The binder covers a mostly loop-built surface of restriction endonuclease subunit S from Bacteroides (possibly one domain of it), where lysines and arginines sit among small polar residues. All structures and binding outcomes here are computed, not measured.

Target: MAKQLYDYWFVQFDFPNKDGKPYKSSGGEMVWNEKLKRMIPKEWTNANIYQLASISKETVNPQAQPNELFKHYSLPEYDKTGTYAEEYGIDIQSAKFIVTNNCILVSKLNPWTSRVICGNRGSNQICSTEFVVWNPASLKTKGFLFMLAKSAKFIEYCTQGATGTSHSHRRINPELMMKFDFPYNSEIAIKFSLLIENIIVHLHNNIAQLKVLTKQRDELLPLLMNGQITIE

Starting design: PTVDEIGDELYEKVQEEGKVTEEILEELRSYARKVREAIRRGEFSPAEKKEALGIISNLIWYLEQFPNAEEVVRRLKRVLEEA

This 83-residue minibinder lays helices 1 and 3 against the target's T163–N173 loop, with the far end of helix 3 reaching target K57 and F97. Substitutions always refer to the binder, and the starting design is the first running best.

## Variant 1

In silico, the N58I+W61D+K77R variant's affinity declines relative to the running best. The model cannot place it reliably. In helix 3, N58 had hydrogen-bonded to target N173, and W61 had rested against target K57, F97, P174 and E175. Isoleucine cannot make that bond and aspartate cannot cover that patch, so either could be responsible. Position 77, in helix 4, had no consistent contact.

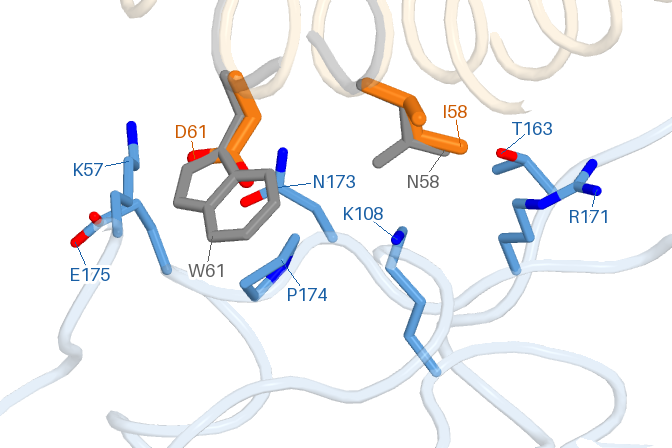
W61D and N58I overlaid on the earlier pose near target K57, N173 and P174, with old side chains gray, new ones orange and target residues blue. Dashes in these pictures mark polar contacts in a single prediction; the text goes by what most predictions agree on, which may be fewer bonds.

## Variant 2

So, E5L+N58D versus the running best: the variant is predicted to bind far more weakly. No dependable complex emerges. E5, in helix 1, had leaned on target T165. Aspartate keeps the shape of N58 but adds charge and loses its hydrogen-bond donor, which may not suit target N173.

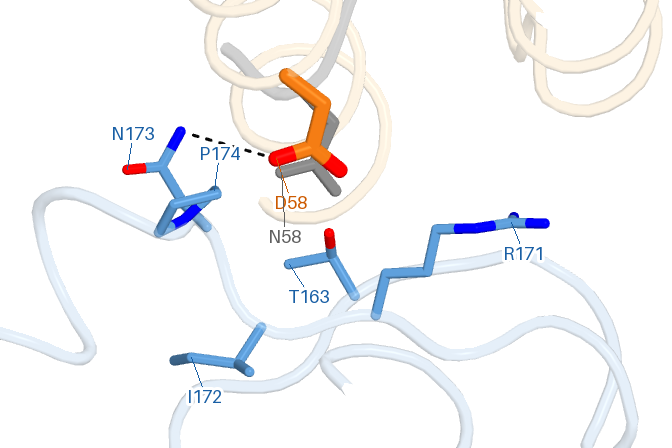
N58D with target T163, R171 and N173.

## Variant 3

Calculations indicate that G18Q+G54T strongly disfavors complex formation. The binding mode becomes uncertain. Loop residue G18 had only grazed target S94 and A95, and G54, in helix 3, target T163. Side chains here could crowd the interface or strain the backbone.

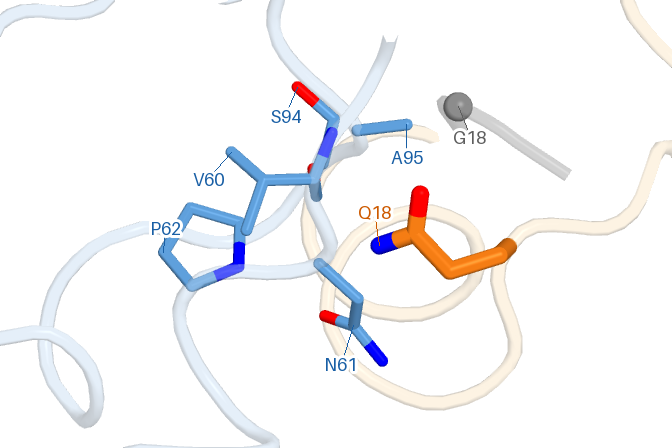
G18Q overlaid on the earlier pose near target S94 and A95.

## Variant 4

E5I+D8E+N58Q, compared with the running best, is predicted to roughly preserve affinity. I5 only brushes target T165, while E8 keeps D8's hydrogen bonds to it. The longer Q58 trades the bond to target N173 for one to the R171 backbone, suggesting a neutral amide can find alternative partners here. The starting design stays.

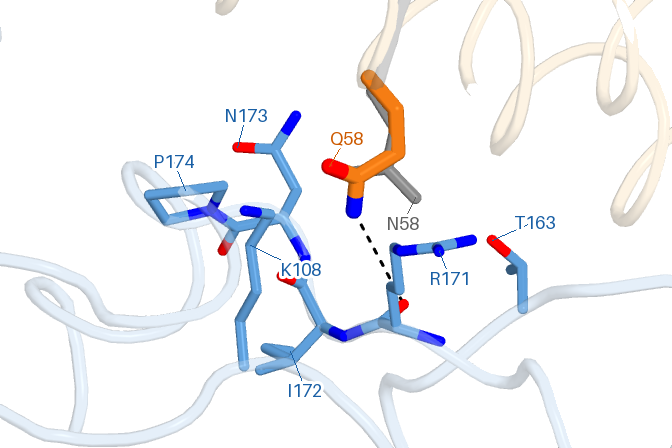
N58Q with target R171, I172 and N173.

## Variant 5

After E16I+E51R, predicted affinity is much lower. The model finds no convincing placement. E16, in helix 1, had scarcely met target S94. E51, in helix 3, had a salt bridge with target R170 and a hydrogen bond to the G164 backbone. Putting a positive charge opposite R170 is the likelier problem.

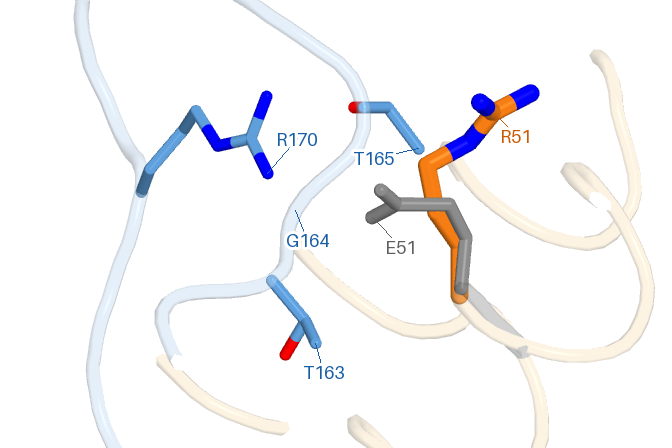
E51R with target G164, T165 and R170.

## Variant 6

In silico, the P1Q+S57A variant's affinity improves over the running best. Position 1 has no consistent contact either way, and binder A57 keeps serine's backbone hydrogen bond to target N173. Binder E12 no longer sits near the like-charged target E130, but that also happened in variant 4 without benefit. The contacts don't explain the gain, though alanine may stabilize helix 3. Both substitutions carry forward into the new running best.

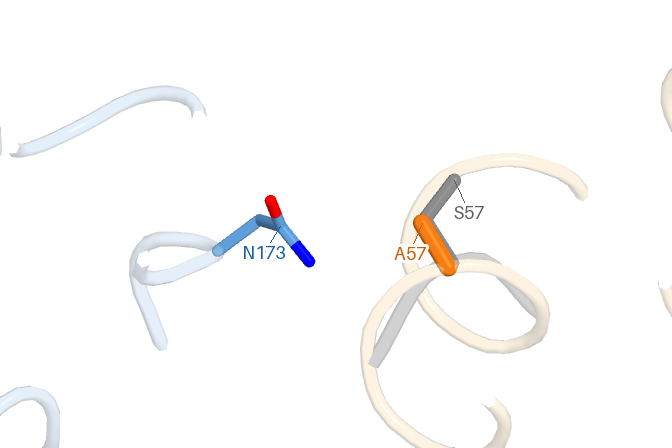
S57A with target N173.

## Variant 7

So, E17D+G18P+G54A versus the running best: computed binding is far weaker. No trustworthy arrangement appears. All three positions had only skimmed the target, E17 and G18 near S94 and G54 near T163. Proline restricts the loop, aspartate is a poor helix former, and even a methyl at 54 might be too much. Their effects can't be separated.

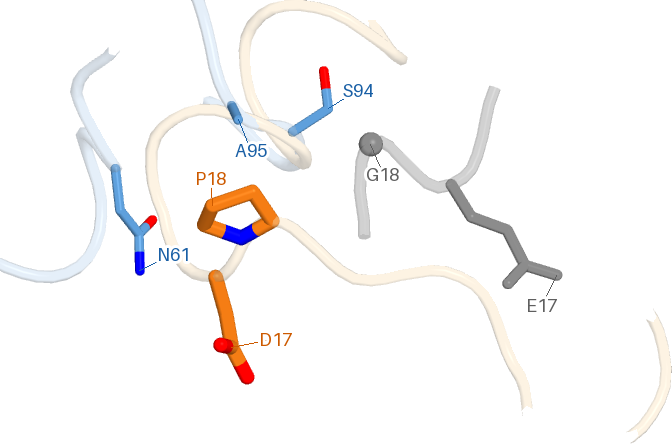
G18P and E17D overlaid on the earlier pose near target N61, S94 and A95.

## Variant 8

Calculations indicate that E51W+G54N heavily disfavors complex formation. The model cannot settle on a pose. Tryptophan cannot replace E51's salt bridge with target R170, and both substitutions add bulk beside target T163, where there may be little room.

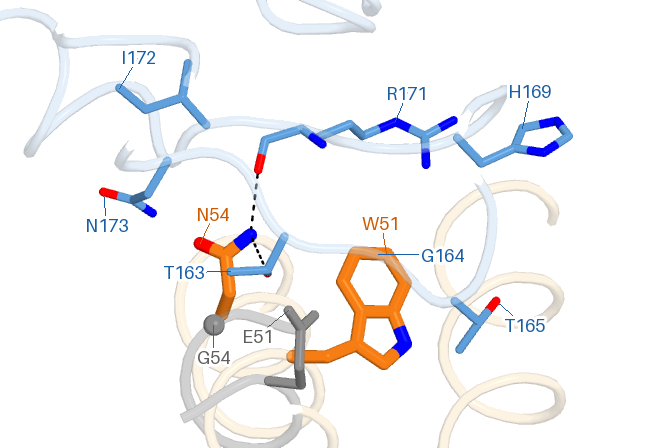
E51W and G54N with target T163, G164 and T165.

## Variant 9

N58L+W61Q, compared with the running best, is predicted to reduce affinity sharply. The docking is unreliable. Leucine cannot hydrogen-bond to target N173, and glutamine lacks the broad ring that lay against target K57, F97 and P174. As in variant 1, these two positions change together, so neither is singled out.

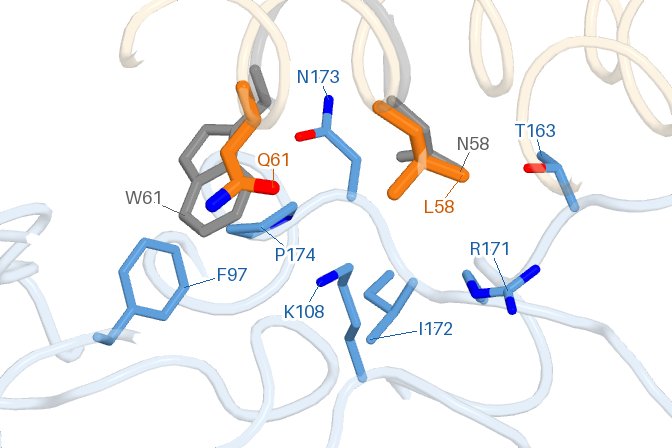
W61Q and N58L with target F97, N173 and P174.

## Variant 10

After Y11D+G54P, modelled affinity is much lower. No credible complex forms. Y11, in helix 1, had lain against target R171. Aspartate complements that charge but offers no aromatic face, and proline at 54 probably disrupts helix 3.

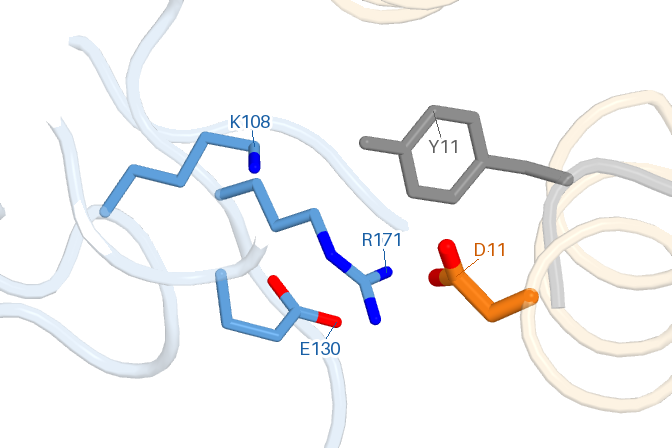
Y11D overlaid on the earlier pose near target K108, E130 and R171.

## Variant 11

In silico, the E51P+N58L variant's affinity declines relative to the running best. P51 touches target G164 but loses the hydrogen bond to it and the salt bridge with R170. L58 leaves target N173 to sit against K108 and R171. Trading polar bonds for simple packing probably costs affinity. Since a pose survives with L58, W61Q looks the more suspect part of variant 9.

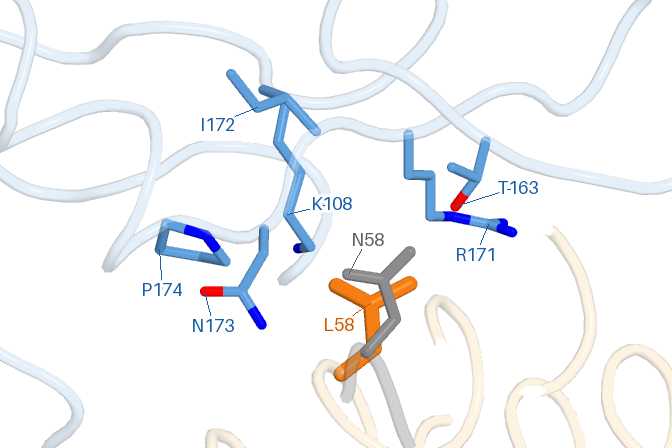
N58L with target K108, R171 and N173.

## Variant 12

So, W61D+Y62E versus the running best: the prediction is far weaker binding. The binder has no well-defined placement. Helix 3 loses both the tryptophan and the neighboring tyrosine, which had rested on target T129. Carboxylates are poor stand-ins for those rings, and D61 might also repel target E175.

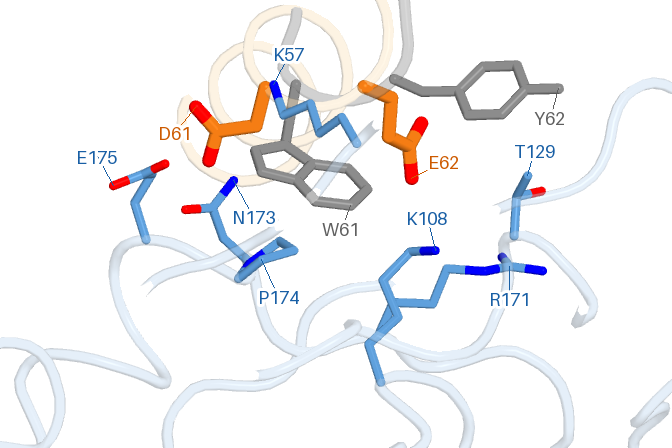
W61D and Y62E overlaid on the earlier pose near target K57, T129 and E175.

## Variant 13

Calculations indicate that Y11R+E51Q strongly disfavors complex formation. The interface is left unresolved. R11 puts a positive charge where tyrosine met target R171, and Q51 removes the negative charge that paired with target R170. Both plausibly worsen the match to this basic loop.

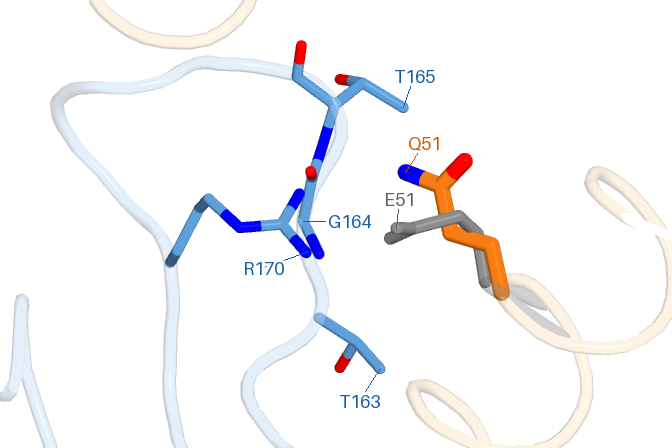
E51Q overlaid on the earlier pose near target G164 and R170.

## Variant 14

A57V+E64V, compared with the running best, is predicted to cut affinity substantially. The model is unsure where the binder sits. Valine at 64 cannot keep the salt bridge with target K57. Binder position 57 had bonded to target N173 through its backbone, and a branched side chain might disturb that approach or the helix itself.

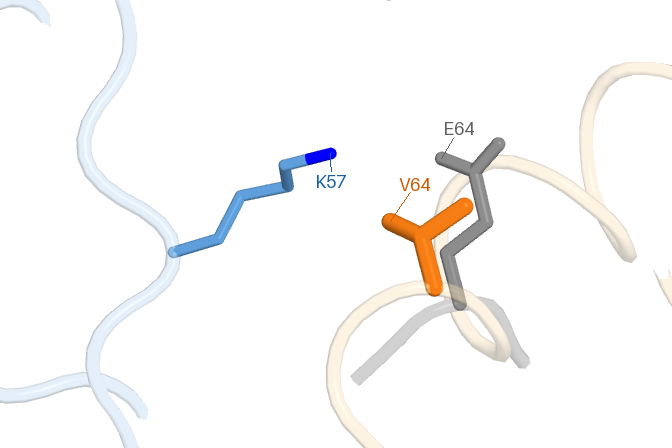
E64V with target K57.

## Variant 15

After Q15E+F44L+Q65L, predicted affinity is much higher. In helix 1, Q15 had rested against target E130. E15 forms a salt bridge with target R171, which may outweigh sitting near E130's like charge. In helix 3, Q65 had only brushed target T59 and F97, whereas L65 nestles against target K57, F97 and T129, a patch suited to a nonpolar side chain. Loop position 44 makes no consistent contact before or after.

Elsewhere, binder Y11 gains a hydrogen bond to target K108, the backbones of binder G54 and I55 bond to target T163, and W61 leaves F97. No substitution can be credited alone, and all three carry forward into the new running best.

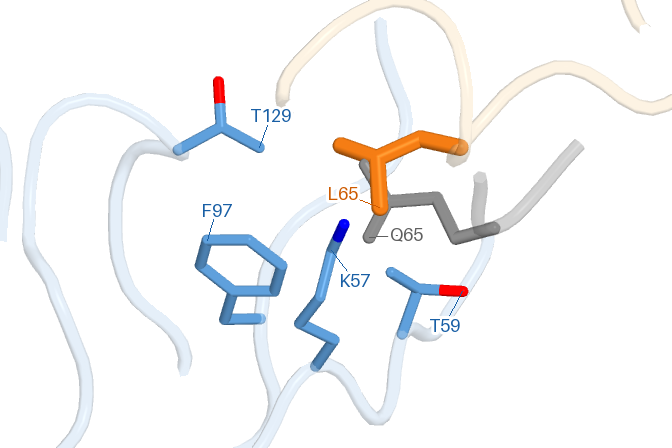
Q65L with target K57, T59, F97 and T129.

## Variant 16

In silico, the E12I+E15Q+E51D variant's affinity falls far below the running best. I12 still touches target H169 and Q15 hydrogen-bonds to target E130, but both give up their salt bridges with R171. The shorter D51 keeps its links to target G164 and R170, yet the backbone bonds from binder G54 and I55 to target T163 disappear. Lost charge pairing and a shifted helix 3 could both contribute.

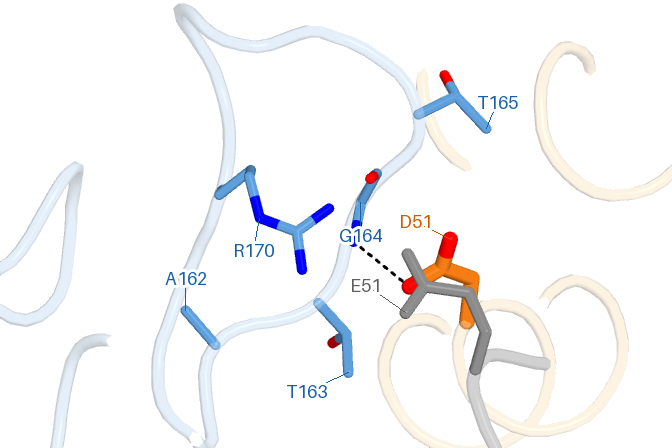
E51D with target T163, G164 and R170.

## What this target wants

The best design overall is variant 15, carrying P1Q+Q15E+F44L+S57A+Q65L. It is predicted to bind far better than the start, with a confidently modelled interface.

Final design: QTVDEIGDELYEKVEEEGKVTEEILEELRSYARKVREAIRRGELSPAEKKEALGIIANLIWYLELFPNAEEVVRRLKRVLEEA

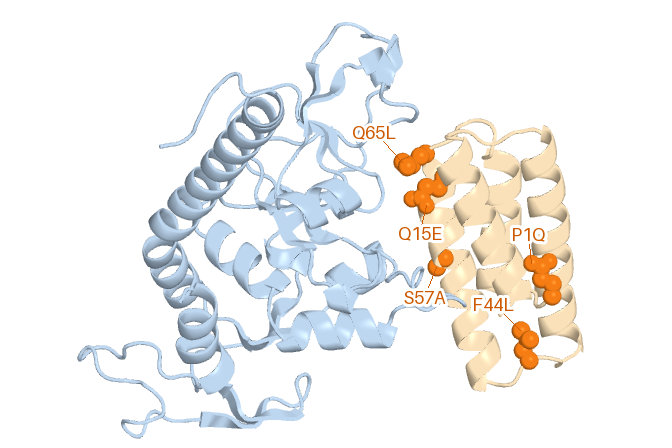
The whole final complex, with the target pale blue, the binder pale orange and side chains that differ from the start as orange spheres.

The predictions favor acidic side chains facing the target's basic ones: binder E12 and E15 at R171, E51 at R170, and E64 at K57. Binder D8 hydrogen-bonds to target T165, and glutamate appears tolerated there. Position 58 seems to want a neutral amide; in the final model, N58 bonds to target T163 and the R171 backbone.

They also favor aromatic or nonpolar packing: binder Y11 on target R171, W61 across target I55, K57, P174 and E175, Y62 on target T129, and L65 against target F97. Small residues seem to suit binder positions 54 and 57, where the backbone makes the bonds.

Avoid positive charge opposite the target's arginines, polar replacements for the aromatics, and losing the glutamate at 51 or the glycines at 18 and 54. Every variant with such a change has weaker predicted binding, but substitutions always came in groups, so each position's role remains an inference.